Recognition of an SseB N-terminal domain protein by a nanobody

The target was an SseB protein N-terminal domain-containing protein from Actinopolyspora alba, and the sequence used may represent a single domain of it.

Target sequence: MMYLPCETHVARAEDAVVQLRELDDGRLVLPVYSALDRLHSCCGRRQPWLVMPATQLGKLRRIAYFDLVVLDMDIPEEQRVQEVNR

Starting nanobody sequence: QVQLQESGGGTVQPGGSLKLSCSAAPESTLIQYSMGWFRQAPGQEREFVAGINLYDGSTYYADSVKGRFTISRDNAMNAVYLQMNSVKAEDTAVYYCAARPVDLRRRGAEYFHYWGQGTQVTVSS

Predicted structure:
């Protein structure tokens, strides 16, 4: 099972929108995470997510263009879902 | 994959108005798209005209159309519109709808992978 960042929290997986990211060179990335703890450490605890079997990642390839899949990618803090001011 | 279809092109007099539409038919709701309009005059490269971001709805305009053109989105209809006002002869071009599954930090044509077939706009006196 893989954890995928989403745009918003949803009650149903069919309402989810998977979040792609753009590298500095313009390439498009699908970030995936091996565990929820890893997603929290890499994306922050406020990042919405869904879970998907790794065997279904090929489905995303068919429905959208992206250049690569990156496992456990660290998201710079300025690009994360904003938290309450600290 | 997303299918894009433009409509609304035609002939308009200088100073007139025209509204272009782009319908989007994505294969799945799992991926959503920022939408843009490009145009290409004969012998020229495709140039960015206007765009609207997926996530925050921010809009962008080329300097040559700012104040005259307005981009808008109707999420219920999966549609994006380009209102063209005060048109000029230099606005004559084929207009293309384009899509990208991230916000439009980059607006060059080479960063868009989904395109409509284009609709002709001709500004003639």
């Amino acid at each position: 099972m893989m954890y995928l960042p989403c745009e918003t929290h949803v009650a149903r997986a069919e309402d989810a929108v998977v979040q792609l990211r753009e590298l500095d060179d313009g390439r498009l990335v699908l970030p995936v995470y091996s565990a929820l703890d890893r997603l929290h450490s890499c994306c922050g605890r406020r990042q919405p997510w869904l879970v998907m079997p790794a065997t279904q990642l090929g489905k995303l390839r068919r429905i959208a263009y992206f250049d690569l899949v990156v496992l456990d990618m660290d998201i710079p803090e300025e690009q994360r879902v904003q938290e309450v001011n600290r | 994959q997303v299918q894009l279809q433009e409509s609304g092109g035609g002939t308009v007099q200088p100073g007139g108005s025209l509204k272009l539409s782009c319908s989007a038919a994505p294969e799945s709701t799992l991926i959503q798209y920022s939408m843009g309009w490009f145009r290409q005059a004969p012998g020229q490269e495709r140039e960015f005209v206007a765009g609207i971001n997926l996530y925050d709805g921010s809009t962008y305009y080329a300097d040559s159309v700012k104040g005259r053109f307005t981009i808008s989105r109707d999420n219920a209809m999966n549609a994006v519109y380009l209102q063209m006002n005060s048109v000029k002869a230099e606005d004559t071009a084929v207009y293309y709808c384009a899509a990208r599954p991230v916000d439009l930090r980059r607006r060059g044509a080479e960063y868009f992978h989904y395109w409509g077939q284009g609709t002709q706009v001709t500004v003639s006196s």

Residues are numbered sequentially along each chain, not by an antibody scheme. All structures and effects on binding described here came from computation rather than measurement.

The site on the target combined nonpolar surface with acidic side chains. The nonpolar part included strand residues L20 and L28, helix residues L60 and I63, and loop residues V17, V18, A64 and Y65, while the acids included E7 and E22. In the starting nanobody, CDR1 lay against target V17, V18 and the helix, CDR2 reached target E7, and CDR3 covered the stretch from target L20 to L28, together with Y65. Every replacement was made in the nanobody, and each mutant was compared with the baseline, the best design up to that point.

The binder bearing R100→Y/P101→N/Y114→W was predicted to underperform the baseline by a wide margin. Binder R100 had formed a salt bridge with target E22, P101 had rested on target L20 and L28, and Y114 had held target Y65 by packing and a hydrogen bond to its backbone. The mutant had no reliable bound arrangement. Losing the charge, or putting an amide against leucines, could have been responsible, but the effects could not be separated.

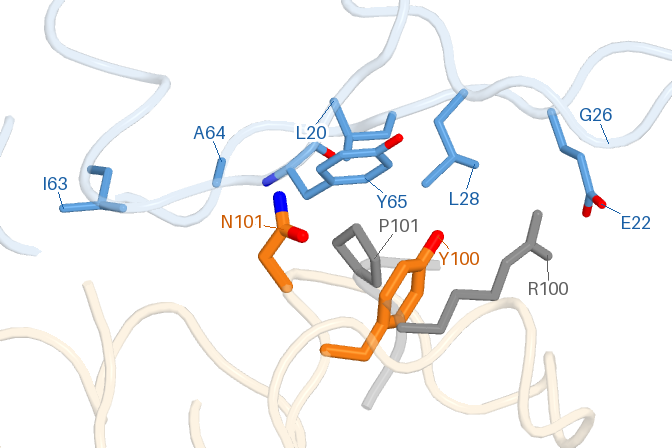
Binder P101→N and R100→Y near target L20, E22, G26 and L28, with old side chains in gray, new ones in orange and target residues in blue. Each close-up shows one of several predicted models, with close polar atoms joined by dashes; the discussion ignores those that don't recur across predictions.

The R105→L mutant looked, in the prediction, like a long step backward. Binder R105 had only grazed target E22 and D24, yet with leucine there the nanobody could not be placed with confidence. Such light contact did not explain so large a loss, although a positive charge near these acids may have helped at a distance.

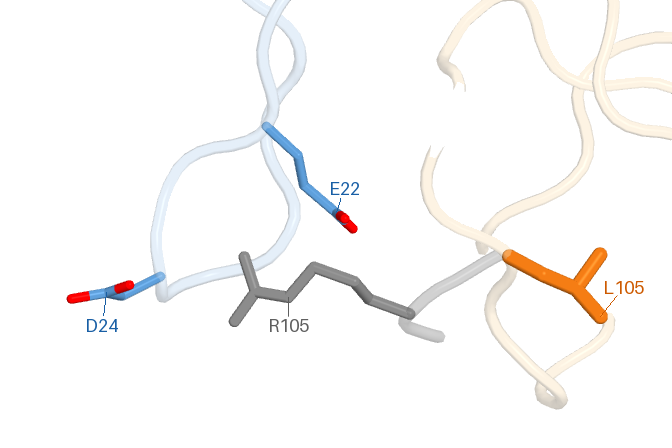
Binder R105→L beside target E22 and D24, with the mutant superimposed on the baseline pose.

The computed outcome of M35→V/L54→V/H113→R was a strongly destabilized complex, with no dependable pose. Binder M35 and L54 had made no lasting contact with the target, whereas H113 had leaned on target Y65. Arginine may have fitted there less well than the compact ring, or the valines may have altered the nanobody's own loops.

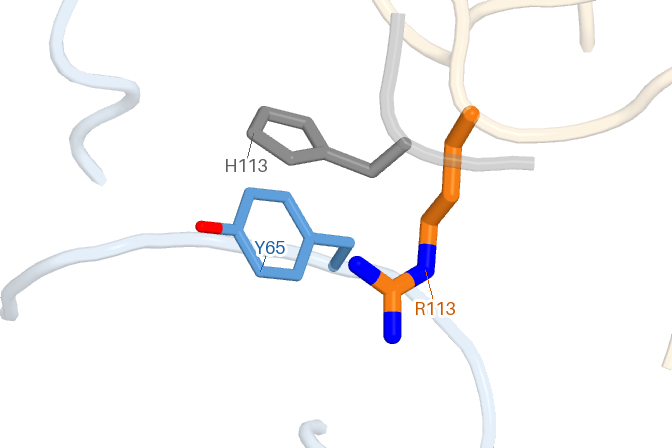
Binder H113→R next to target Y65.

For Q32→Y, the result was approximate parity with the baseline in predicted binding. Glutamine and tyrosine both lay against target V17, so the larger ring found no new partner. The replacement was not kept.

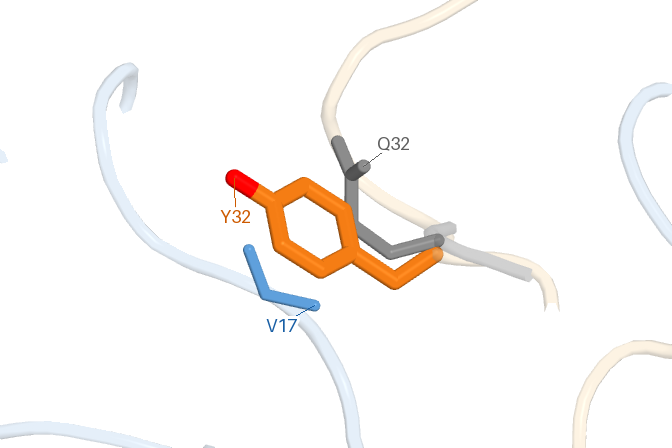
Binder Q32→Y beside target V17.

Set against the baseline, the T29→I mutant was expected to bind more weakly. Threonine had made a hydrogen bond to the backbone of target E14, while isoleucine simply pressed against target E14 and D15. Trading a hydroxyl for hydrocarbon beside acidic residues was probably a poor exchange.

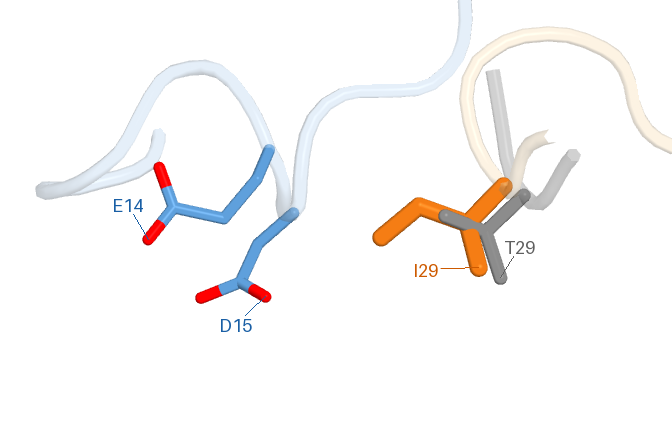
Binder T29→I with target E14 and D15.

The binder bearing P101→E/V102→L/Y111→S fell far short of the baseline in the prediction. Binder P101 and V102 had both covered target L20 and L28, while Y111 had no persistent partner. No convincing complex emerged. A carboxylate beside those leucines and near target E22 was a plausible liability, though it was not tested alone.

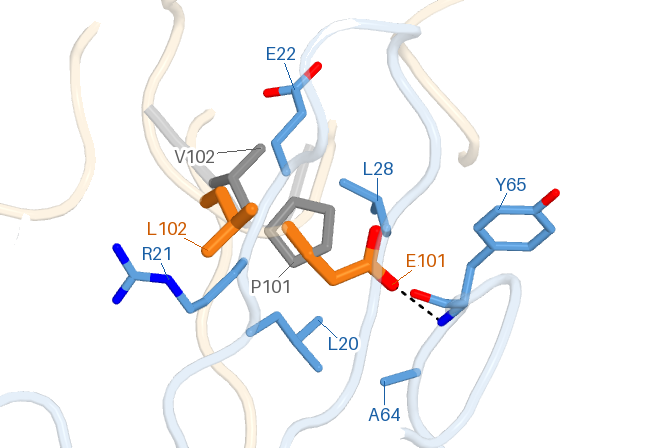
Binder P101→E and V102→L among target L20, R21, E22 and L28.

As modelled, the V102→G/R107→V/H113→R mutant looked like a serious setback, and its position on the target was uncertain. Glycine removed the side chain that had fitted against target L20, R21, E22 and L28, and arginine replaced the ring beside target Y65. Binder R107 had not engaged the target steadily. Lost packing and a more flexible CDR3 may both have contributed.

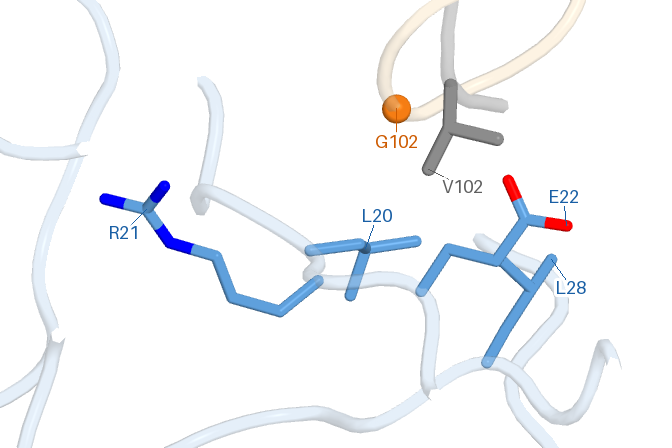
Binder V102→G with target L20, R21, E22 and L28.

The computed outcome of L54→Y was a more stable complex. Leucine had made no lasting contact, but tyrosine hydrogen-bonded to target E7 and packed against both E7 and V17. Its longer, hydroxyl-tipped side chain apparently suited a place where an acid adjoined nonpolar surface. The nanobody also shifted. Binder I31 gained target V17, and Q32 gained target A64 and a hydrogen bond to the V18 backbone, while binder Q1 and S28 let go of target I63 and binder L30 lost its backbone bond to target V18. This mutant became the baseline.

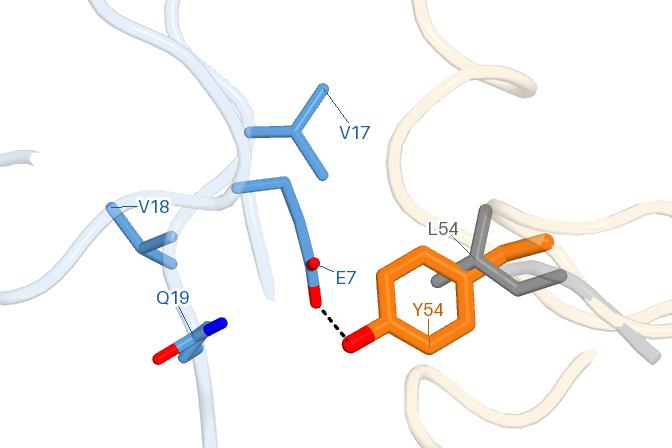
Binder L54→Y near target E7, V17, V18 and Q19.

For R100→W/V102→E/Y114→E, the result was a large loss of predicted binding, with no credible pose. The replacements removed the arginine paired with target E22 and put acids where valine had met target L20 and L28 and tyrosine had met target Y65. Repulsion from the acidic site and the cost of burying charge were both reasonable suspects.

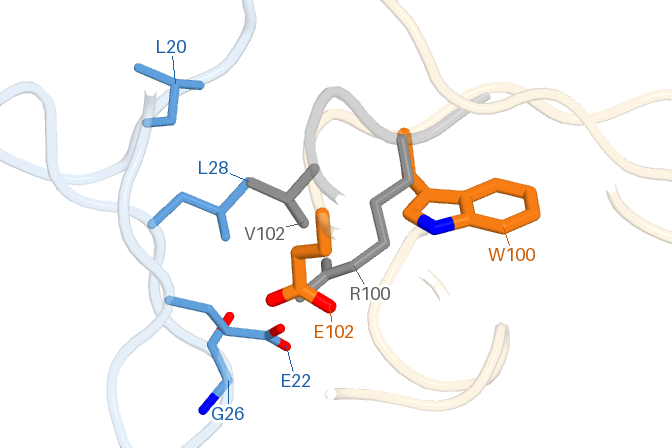
Binder V102→E and R100→W, overlaid on the baseline pose, with target L20, E22, G26 and L28.

Set against the baseline, the Y55→R mutant was expected to bind about equally well. Tyrosine had rested on target E7 and T8, whereas arginine stayed on E7, added a salt bridge to it and gave up T8. The new ion pair may have done little more than repay the lost packing, and the baseline retained Y55.

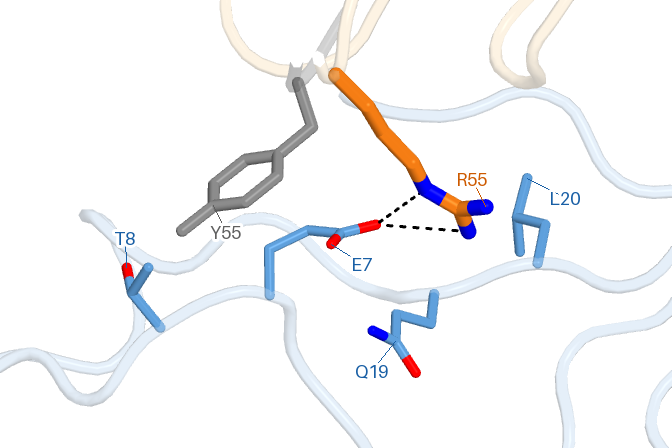
Binder Y55→R near target E7, T8, Q19 and L20.

The binder bearing Y54→K/R106→D/Y114→R was computed to perform far below the baseline and had no well-defined placement. Lysine replaced the ring that had engaged target E7 and V17, and arginine replaced the ring on target Y65. Binder R106 had paired with target E22 and bonded to the backbone of L23 and D24. Aspartate there would be expected to repel the neighbouring acids, but its share of the loss was unknown.

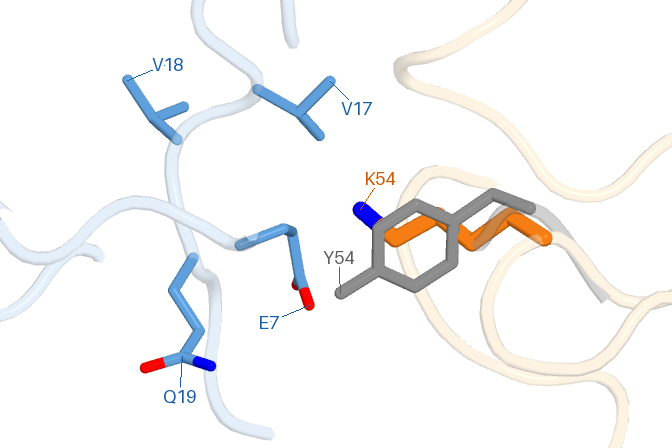
Binder Y54→K with target E7, V17, V18 and Q19.

The I31→L/Y54→I/H113→R mutant looked like a steep decline in predicted binding, and no trustworthy complex was obtained. Binder I31 had touched target V17, and H113 had lain against target L28 and Y65. Isoleucine at position 54 could not reproduce the tyrosine's hydrogen bond to target E7. H113→R had again accompanied a large loss, which cast suspicion on it without isolating it.

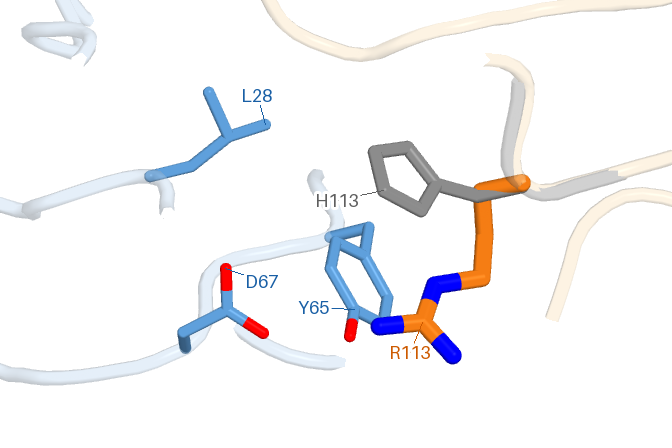
Binder H113→R, superimposed on the baseline pose, near target L28, Y65 and D67.

The computed outcome of Q32→L/Y33→F/Y55→R was a stabilized complex. Binder L32 stayed on target V17 but gave up the glutamine's other contacts. Binder F33 packed against target A64, where tyrosine had bonded to the backbone of I63 and Y65. Binder R55 formed a salt bridge with target E7 and now also a hydrogen bond to the L20 backbone.

As the pose shifted, binder S28 regained target I63, and binder L30 recovered target L60 and its backbone bond to V18. Binder I31 and Y54 left target V17, and binder P101 left target Y65. Since Y55→R alone had been neutral, the gain appeared to require a change in CDR1, perhaps acting together with the arginine. All three replacements entered the baseline.

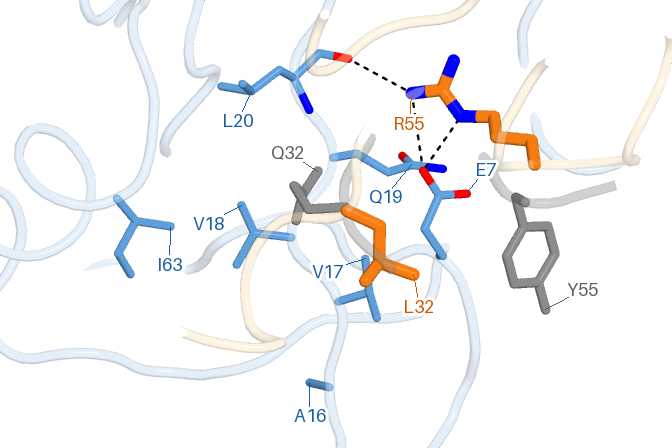
Binder Q32→L and Y55→R with target E7, V17, V18, L20 and I63.

Compared with this baseline, the Y54→N mutant was predicted to bind more weakly. Asparagine kept neither the hydrogen bond nor the packing with target E7, suggesting that polarity was not enough without the tyrosine's reach. Elsewhere, binder I31 lost target L60, binder L32 lost target V17, and binder D103 came close to the like charge of target E22.

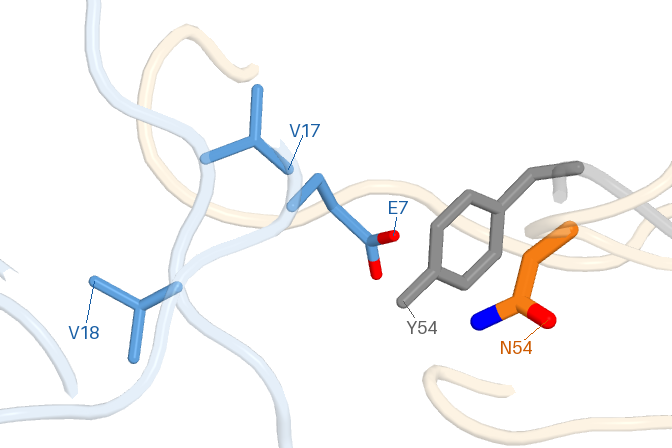
Binder Y54→N beside target E7, V17 and V18.

The binder bearing L30→F/I31→P/Y54→L greatly underperformed the baseline in the prediction. In a shifted pose, F30 spread over target V18, L20, L60, I63, A64 and F66, but lacked the leucine's backbone bond to V18. Binder P31 met only target V17, where isoleucine had covered L20, L60, I63 and A64, and binder L54 lost target E7. Binder T29 took over the bond to target V18, binder F33 moved from target A64 to E7, and binder S28 and L32 lost their packing. The broad contact of F30 evidently did not offset the other changes.

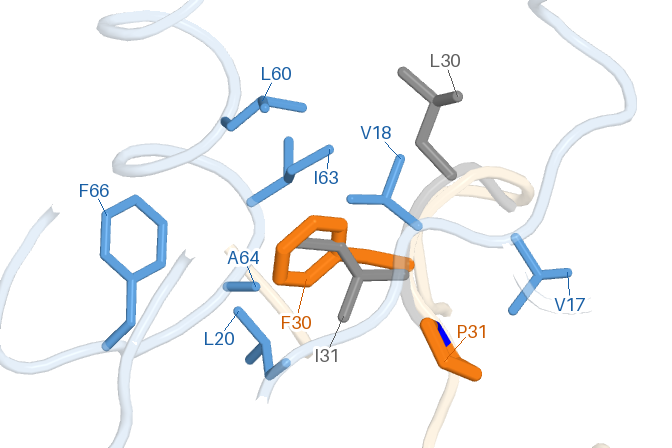
Binder L30→F and I31→P among target V17, V18, L20, L60, I63, A64 and F66.

The L30→Y/F33→R/R100→W mutant looked, by computation, like a large step backward and could not be positioned reliably. Polar groups were introduced where leucine had met target L60 and I63 and phenylalanine had met target A64, and the arginine paired with target E22 was removed. Any of these could have contributed.

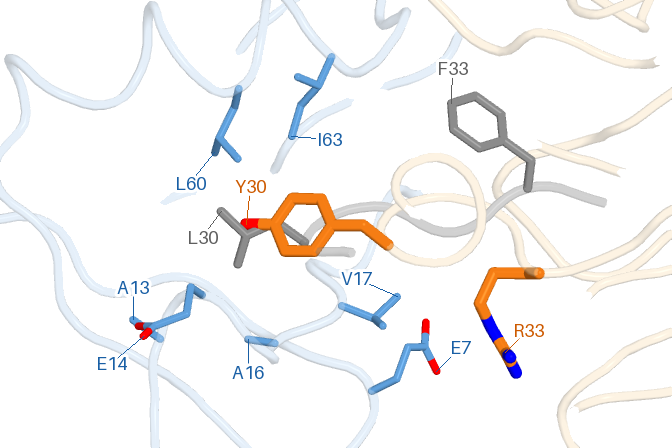
Binder L30→Y and F33→R near target E7, V17, L60 and I63.

The best design overall carried Q32→L/Y33→F/L54→Y/Y55→R. It was predicted to bind better than the starting nanobody, and its interface was modelled with moderate confidence.

Final nanobody sequence: QVQLQESGGGTVQPGGSLKLSCSAAPESTLILFSMGWFRQAPGQEREFVAGINYRDGSTYYADSVKGRFTISRDNAMNAVYLQMNSVKAEDTAVYYCAARPVDLRRRGAEYFHYWGQGTQVTVSS

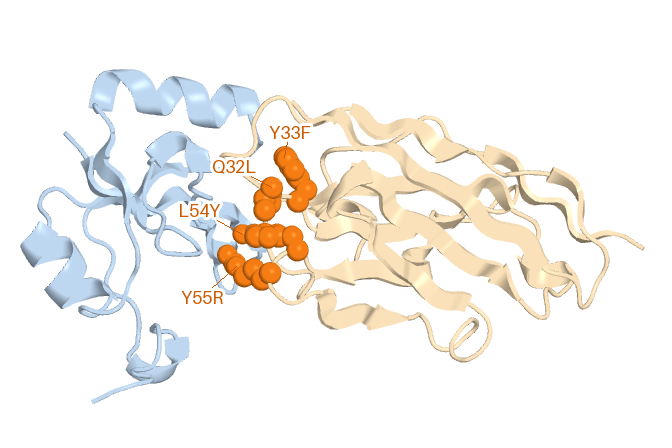
The whole final complex, with the target in pale blue, the nanobody in pale orange and side chains differing from the start as orange spheres.

Taken together, the predictions favored a binder that covered the target's nonpolar surface and reached its acids with long polar side chains. The clearest preference was for tyrosine at binder position 54, facing target E7, where it surpassed both leucine and asparagine in single replacements. Binder R55 paired with the same acid, but was part of a gain only alongside nonpolar L32 and F33. Aliphatic L30 and I31 of the binder covered target L60 and I63, and threonine was preferred to isoleucine at position 29 in the starting pose.

In CDR3, the favored binder kept compact P101 and V102 on target L20 and L28, the rings of H113 and Y114 on target Y65, and arginines at 100, 105 and 106 around target E22 and D24. Of these, only R105 was tested alone, so the other preferences were less certain. The predictions argued against stripping positive charge from this loop or adding acids to it, against placing charged side chains on the nonpolar contacts, and against enlarging one contact at the expense of its neighbours.